# Shaping a minibinder for the Rieske domain of putrescine 2-hydroxylase

The target is the Rieske domain of putrescine 2-hydroxylase from *Ralstonia nicotianae*. The binding site brings together the two ends of the target chain: a loop and short helix near the beginning, and strands joined by a turn near the end.

Target sequence: GHELMVPEVGDYHTLAAEAEGRVLVRNPNGVELLSNVCRHRQAIMLNGRGNAQNIVCPLHRWTYDLKGELLGAPHFERQPCVHLSRSLLQNWNGLLFE

Starting binder, 63 residues: QILHIIITLKEVLKYLKRNKKKKDIIIVIKQTNNIIYYFIRKGTPTYIIKKIYYIKYKLKKLA

Co-folded model of the target and the binder:
């Protein structure tokens, strides 16, 4: 893809070729390729393309920031130390490669 | 692969036609120039490079 497919902070675009298992996300630091699979019950969290302030699992509302760090786990007294997997991504003249 | 790059650049052109931010258009023109230069140095067939030149032409018309 290209960095302008996610031009604004919070923009996301799932990878259709991977059954939406990974998602491109723009955060304040740049564009990252994150796992789109919730660490709790392995639900797919984002679909297609759009804009979000946080990534929220539809099943139990586990909430991740745009870098993939877990912000909240409503059914847990102690927040687990987990995050969405991040894939290494290279940028060449705006083109994004793994 | 250059064919995937051409497809990607066409998608970027479509985005820029809808969201005509001059700053982004200028950046993508510069990116496209660098891409053309790279593939010329790699000996890429002219008819393929011309596809990228056409995208650059369309970008310049937007600017």
């Amino acid at each position: 893809g290209h960095e302008l497919m996610v031009p604004e902070v919070g923009d996301y675009h799932t990878l259709a070729a991977e059954a939406e298992g990974r998602v491109l996300v723009r955060n304040p630091n740049g564009v990252e390729l994150l796992s789109n699979v919730c660490r709790h019950r392995q639900a797919i969290m984002l679909n297609g393309r759009g804009n979000a302030q946080n990534i929220v699992c539809p099943l139990h509302r586990w909430t991740y920031d745009l870098k993939g760090e877990l912000l909240g786990a409503p059914h847990f007294e102690r927040q687990p130390c987990v995050h969405l997997s991040r894939s290494l991504l290279q940028n060449w003249n705006g083109l994004l490669f793994e | 692969q250059i064919l995937h790059i051409i497809i990607t650049l066409k998608e970027v052109l479509k985005y820029l036609k809808r969201n005509k931010k001059k700053k982004d258009i200028i950046i993508v023109i510069k990116q496209t120039n660098n891409i053309i230069y790279y593939f010329i140095r790699k000996g890429t067939p002219t008819y393929i490079i011309k596809k990228i030149y056409y995208i650059k032409y369309k970008l310049k018309k937007l600017a």

In the binder's first helix, Ile5 and Thr8 rest against target Leu95, Thr8 and Val12 meet target His2, and Tyr15 lies on target Leu4 and Pro7. In the second, Gln31 and Asn34 supply hydrogen bonds, while Ile35 and Tyr38 cover target Trp92.

All structures and binding outcomes here come from computational prediction, and none has been measured. Each variant carries several binder substitutions and is compared with the baseline, the best design so far. Residues belong to the binder unless marked as the target's.

## The far end of the first helix

Should Tyr15 to Phe and Asn19 to Glu be adopted, the target is predicted to be held about equally tightly. Without its hydroxyl, the ring at 15 keeps target Leu4 and trades target Pro7 for Met5 and His13. Glu19 forms a salt bridge with target Arg49, where Asn19 has no lasting partner.

Meanwhile, Lys21 loses its salt bridge to target Glu8, so gains and losses may cancel. Neither substitution is kept.

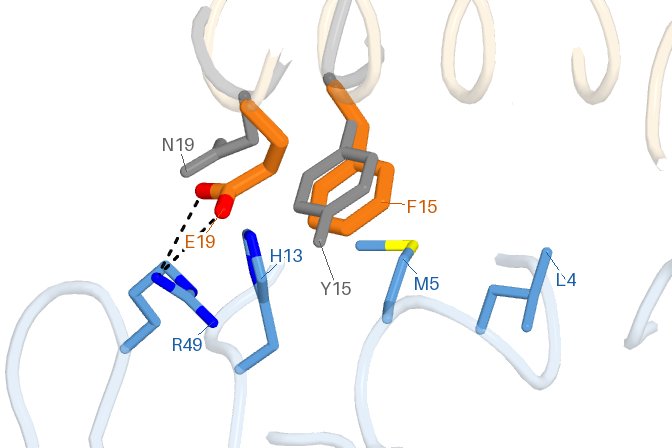
Tyr15 to Phe and Asn19 to Glu near target Leu4, Met5, His13 and Arg49, with the old binder overlaid on the new pose, old side chains gray, new ones orange and target residues blue. Here and below, any dashes link polar atoms that lie close in one sampled model; some don't hold up in repeat predictions, and the text doesn't count them.

## Both helices around the target's turn

With Gln31 to Asn, Asn34 to Asp, Tyr38 to Phe and Lys42 to Gln, the predicted grip loosens sharply, and no reliable bound arrangement emerges. In the baseline, Gln31 hydrogen bonds to target His2 and Glu3, and Asn34 to target Asn93. Tyr38 leans on target Trp92, while Lys42 has no consistent contact.

A shorter amide at 31 may fail to reach its partners, and aspartate at 34 gives up a hydrogen bond donor, but the four effects cannot be separated.

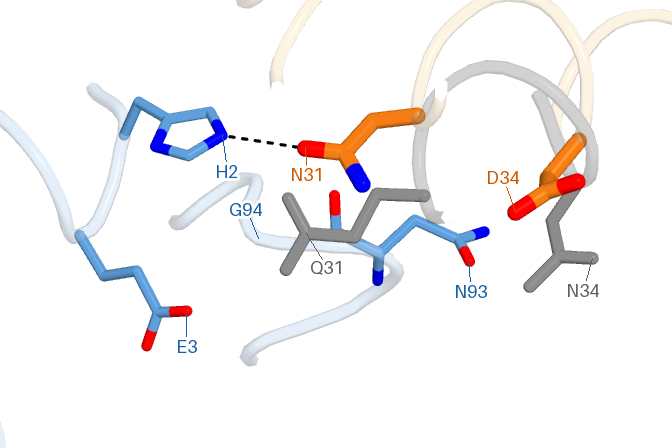
Gln31 to Asn and Asn34 to Asp beside target His2, Glu3, Asn93 and Gly94.

For Thr8 to Ala with Lys21 to Asn, computed binding stays essentially unchanged. Thr8 touches target Gly1, His2 and Leu95, whereas the smaller alanine sits against target Leu95 and Phe97 in a shifted pose. Gln1 and His4 also reach target Phe97, perhaps offsetting the lost salt bridge between Lys21 and target Glu8. The starting design remains the baseline.

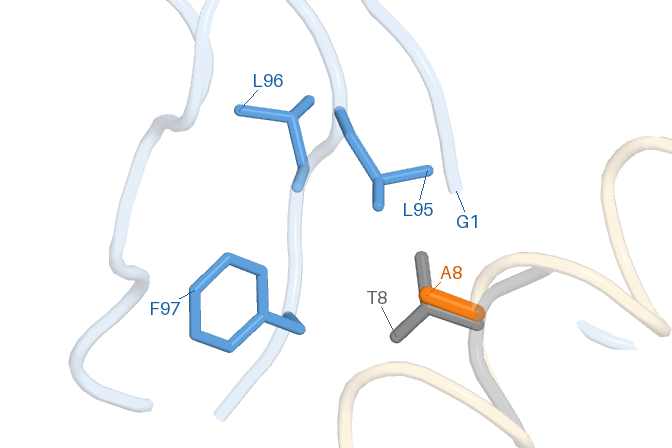
Thr8 to Ala among target Gly1, Leu95, Leu96 and Phe97, with the old binder overlaid on the new pose.

Should Gln31 to Tyr and Ile35 to Gln be adopted, the target is expected to be held far more weakly. The binder cannot be placed with confidence, so only the old contacts offer clues. Ile35 nestles against target Trp92, Asn93 and Leu95, a largely hydrophobic patch that probably suits glutamine poorly. A bulky tyrosine may also be unable to reproduce the hydrogen bonds of Gln31.

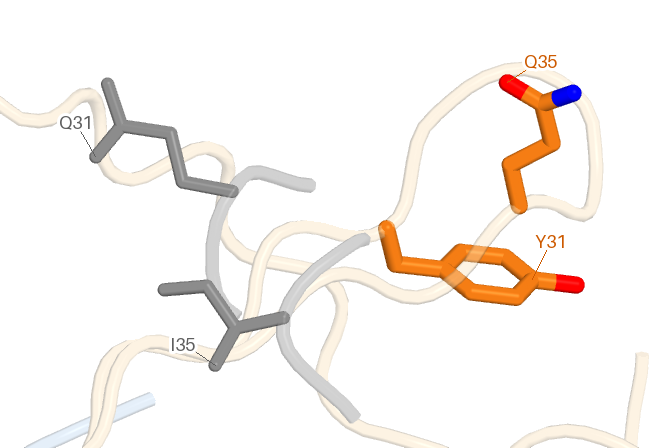
Gln31 to Tyr and Ile35 to Gln, with the old binder superimposed on the new pose.

The modelled grip of the variant with Tyr15 to Phe and Asn34 to Glu loosens. The pose shifts, and Phe15 again meets target Leu4, Met5 and His13. Glu34 keeps a hydrogen bond to target Asn93 but loses the close packing that asparagine has there.

Since Phe15 is tolerated alongside Glu19, suspicion falls on the longer, charged side chain at 34, although the absence of Glu19 could matter too.

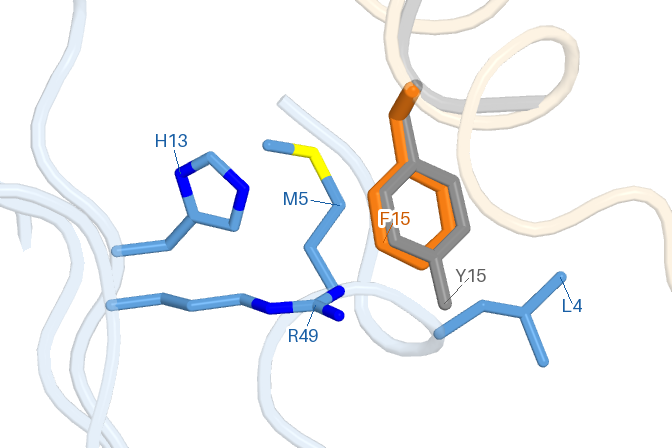
Tyr15 to Phe near target Leu4, Met5, His13 and Arg49, with the old binder overlaid on the new pose.

For Ile5 to Phe, Asp24 to Leu, Ile35 to Ser and Tyr38 to Leu, predicted binding deteriorates severely, leaving no trustworthy pose. All four original residues touch the target: Ile5 at target Leu95, Asp24 at target Leu4, and both Ile35 and Tyr38 at target Trp92. Stripping cover from that tryptophan is one plausible cause, as serine offers little hydrophobic surface and leucine lacks a broad ring.

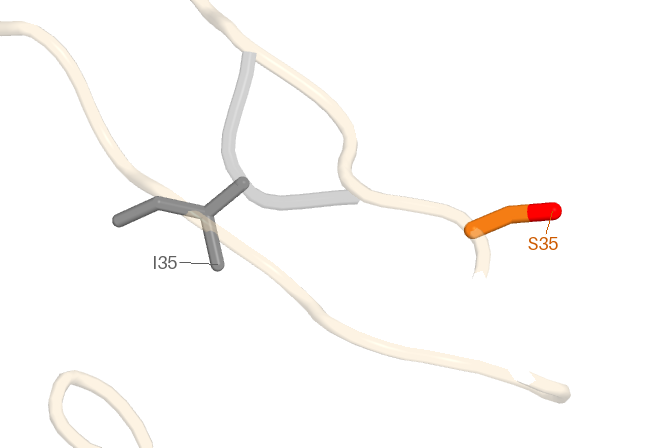
Ile35 to Ser, with the old binder superimposed on the new pose.

## Where the target's two ends meet

Should Thr8 to Ala, Val12 to Thr, Tyr15 to Phe and Asn19 to Glu be adopted, the target is predicted to be held more tightly. Ala8 retains only target Leu95, and Thr12 keeps target His2 while releasing target Met5. Phe15 settles on target Leu4, Met5 and His13, and Glu19 pairs with target Arg49. As the pose shifts, His4 comes against target Phe97 and Glu98, hydrogen bonding to the latter's backbone.

Only Thr12 is new, since the others appear in earlier variants with no net effect. It may suit the polar target histidine better than valine does, or the benefit may need the combination. All four enter the baseline.

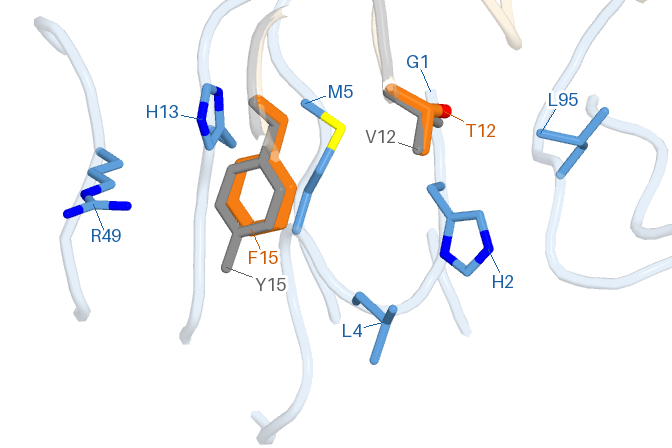
Tyr15 to Phe and Val12 to Thr near target His2, Leu4, Met5 and His13, with the old binder overlaid on the new pose.

With His4 to Asn, Gln31 to Asn and Lys58 to Leu, the computed grip loosens drastically, and the binder's position becomes uncertain. At stake are the contacts of His4 with target Phe97 and Glu98, and those of Gln31 with target His2 and Asn93. Lys58, on the third helix, has no regular target partner. Shortening Gln31 again accompanies a collapse, which suggests that its reach matters.

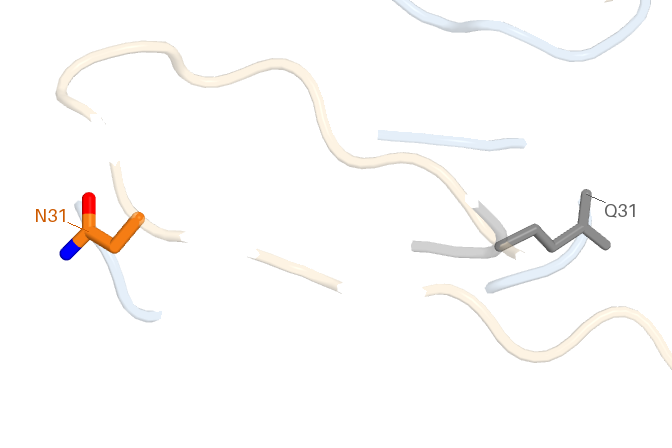
Gln31 to Asn, with the old binder superimposed on the new pose.

For Ala8 to Ser, Thr12 to Val and Arg18 to Tyr, modelled binding deteriorates greatly. Ser8 leaves target Leu95 to hydrogen bond with the backbone of target Gly1, while Val12 still touches target His2. Tyr18 lies against target Arg49, replacing the arginine's hydrogen bond to target His13.

His4 also loses its hold on target Phe97 and Glu98. The new hydrogen bond at 8 apparently cannot repay what is lost along the helix.

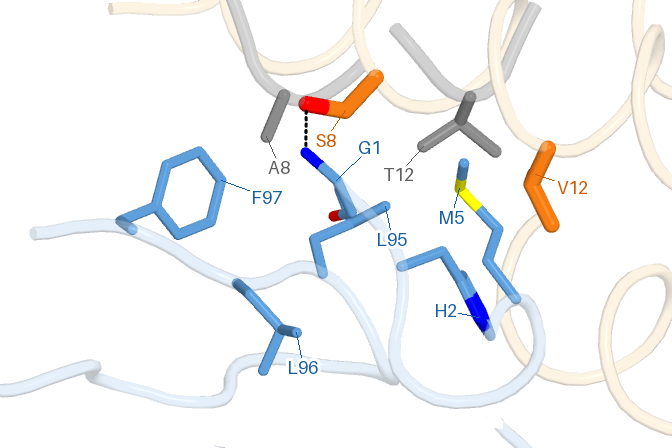
Ala8 to Ser and Thr12 to Val among target Gly1, His2, Met5, Leu95, Leu96 and Phe97.

Should His4 to Asn and Arg18 to Glu be adopted, the target is expected to be held slightly more tightly. Asn4 stays against target Phe97 and Glu98 without the backbone hydrogen bond, and binder Glu18 gives up the link to target His13. Ala8 gains target Phe97, but the second helix loses some contact with target His2 and Asn93.

These contacts do not readily explain the small gain. Both substitutions are carried forward, which suggests that Asn4 alone does not account for the earlier collapse.

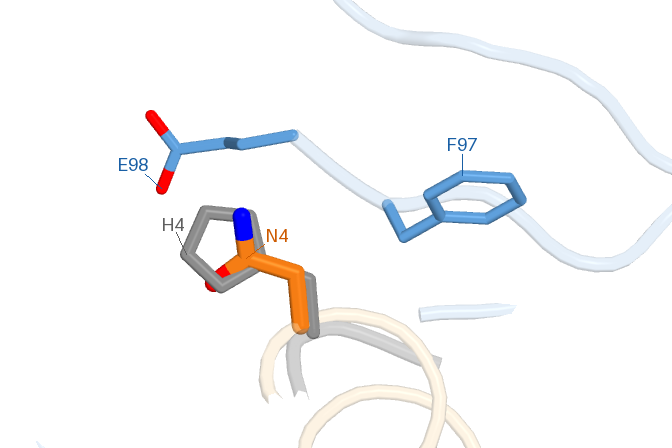
His4 to Asn beside target Phe97 and Glu98.

## The middle of the first helix and its neighbours

The predicted grip of the variant with Glu11 to Val, Phe15 to Met and Ile35 to Val loosens greatly, and no dependable pose is found. In the baseline, Glu11 hydrogen bonds to the backbone of target Gly1 and touches target Leu15. A valine side chain cannot make that bond. Methionine also removes the flat ring lying on target Leu4, Met5 and His13, and Val35 offers target Trp92 less surface. Any of these could contribute.

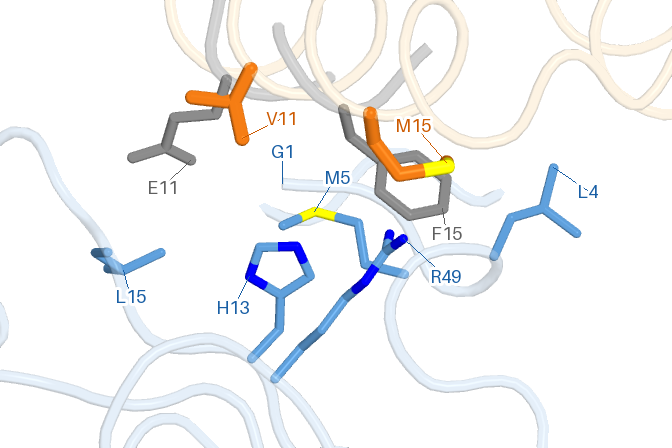
Phe15 to Met and Glu11 to Val near target Gly1, Leu4, Met5, His13, Leu15 and Arg49.

For Ala8 to Ile, Glu11 to Ser and Thr12 to Ala, computed binding deteriorates steeply. Ile8 touches target Gly1, His2 and Leu95 but no longer target Phe97. Ser11 loses the glutamate's contacts, while Ala12 stays on target His2.

Ile5 also slips from target Trp92 and Phe97 onto Leu95, so extra bulk at 8 may unseat the helix. A new salt bridge from binder Glu18 to target Arg49 does not rescue the variant.

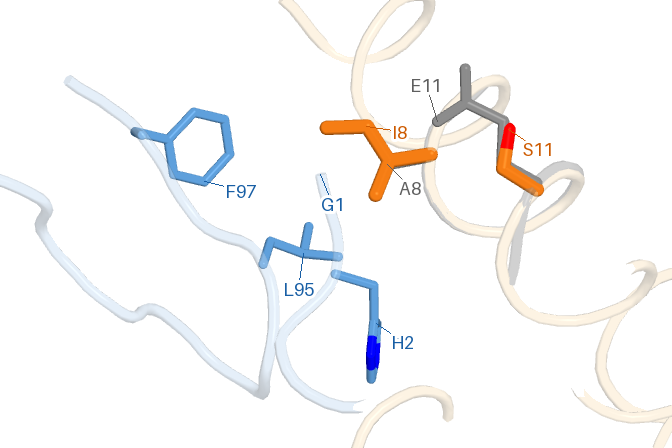
Ala8 to Ile and Glu11 to Ser near target Gly1, His2, Leu95 and Phe97, with the old binder overlaid on the new pose.

Should Ile7 to Lys, Lys14 to Glu and Ile27 to Phe be adopted, the target is predicted to be held more tightly. Where Ile7 has no stable contact, Lys7 forms a salt bridge with target Glu18, despite the positive target Arg22 nearby. Glu14 loses a glancing touch on target Ala16, and Phe27 newly grazes target His2 and Asn93. Gln31 adds a hydrogen bond to the backbone of target Trp92.

The salt bridge is the most obvious explanation, though it is not tested alone. All three substitutions join the baseline.

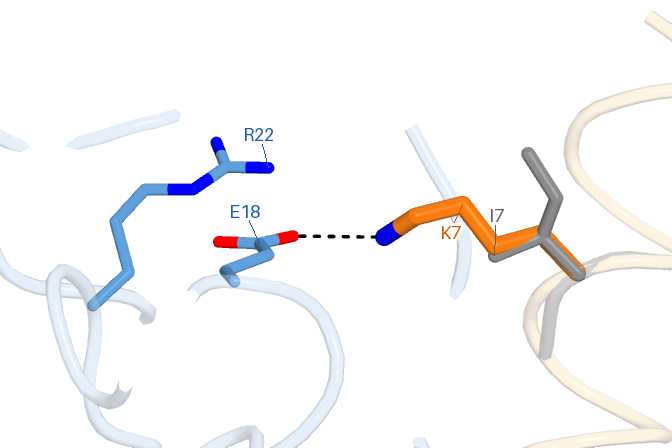
Ile7 to Lys beside target Glu18 and Arg22.

With Glu11 to Asn and Thr12 to Leu, the modelled grip loosens dramatically. The shorter, neutral Asn11 loses the hydrogen bond to target Gly1 and merely skims the surrounding surface. Leu12 keeps target His2, but Gln31 drops its bond to target Trp92. Every replacement of Glu11 comes with a large predicted loss, pointing to its length or charge, although leucine's bulk may share the blame.

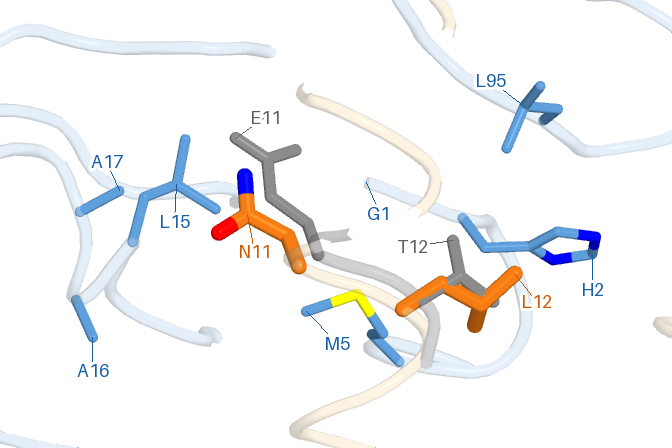
Glu11 to Asn and Thr12 to Leu among target Gly1, His2, Met5, Leu15, Ala16, Ala17 and Leu95.

For Lys7 to Arg, Ala8 to Ser, Thr12 to Val and Glu19 to Asn, predicted binding deteriorates. Arg7 preserves the salt bridge to target Glu18, and Val12 touches target Gly1 as well as His2. Ser8 gains hydrogen bonds to the backbone of target Gly1 and Leu96 but loses target Phe97. Asn19 turns the salt bridge with target Arg49 into a hydrogen bond, and Gln1 lets go of target Gln90 and Phe97.

Ser8 and Val12 again fare poorly together, though the lost charge at 19 may also count. The baseline stands.

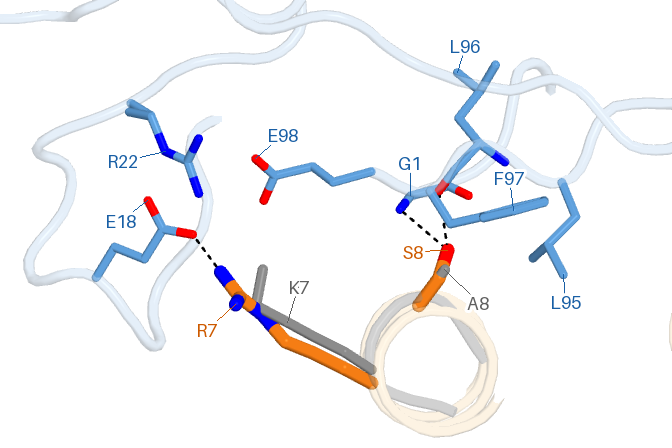
Ala8 to Ser and Lys7 to Arg near target Gly1, Glu18, Arg22, Leu95, Leu96, Phe97 and Glu98.

## The whole interface

The best design carries His4 to Asn, Ile7 to Lys, Thr8 to Ala, Val12 to Thr, Lys14 to Glu, Tyr15 to Phe, Arg18 to Glu, Asn19 to Glu and Ile27 to Phe. It is predicted to bind far better than the starting design, with a confidently modelled interface.

Final sequence: QILNIIKALKETLEFLKEEKKKKDIIFVIKQTNNIIYYFIRKGTPTYIIKKIYYIKYKLKKLA

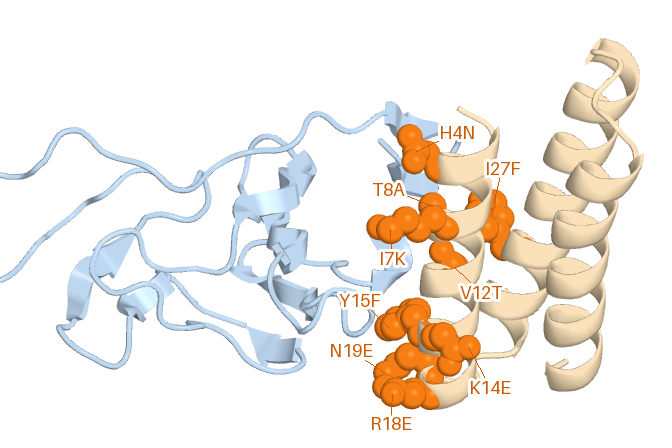
The final complex, with the target pale blue, the binder pale orange and side chains that differ from the start as orange spheres.

The predictions favor a binder that covers the target's hydrophobic Trp92, Leu95 and Phe97, using Ile5, Leu9, Ile35, the ring of Tyr38 and a compact Ala8. Further along the first helix, they favor a small polar Thr12 beside target His2 and an aromatic Phe15 over target Leu4, Met5 and His13.

Around that packing, they favor polar side chains with enough reach: Glu11 for the backbone of target Gly1, and Gln31 for target His2 and the backbone of target Trp92 and Asn93. Complementary charges flank the site, with Lys7 facing target Glu18 and Glu19 facing target Arg49.

Because substitutions always arrive in groups, each preference is an inference. The predictions argue most consistently against shortening Glu11, replacing Gln31, or making Ile35 smaller or more polar. They also discourage an acid at 34, replacing Tyr38, a bulky residue at 8, and pairing Ser8 with Val12, even where that adds hydrogen bonds.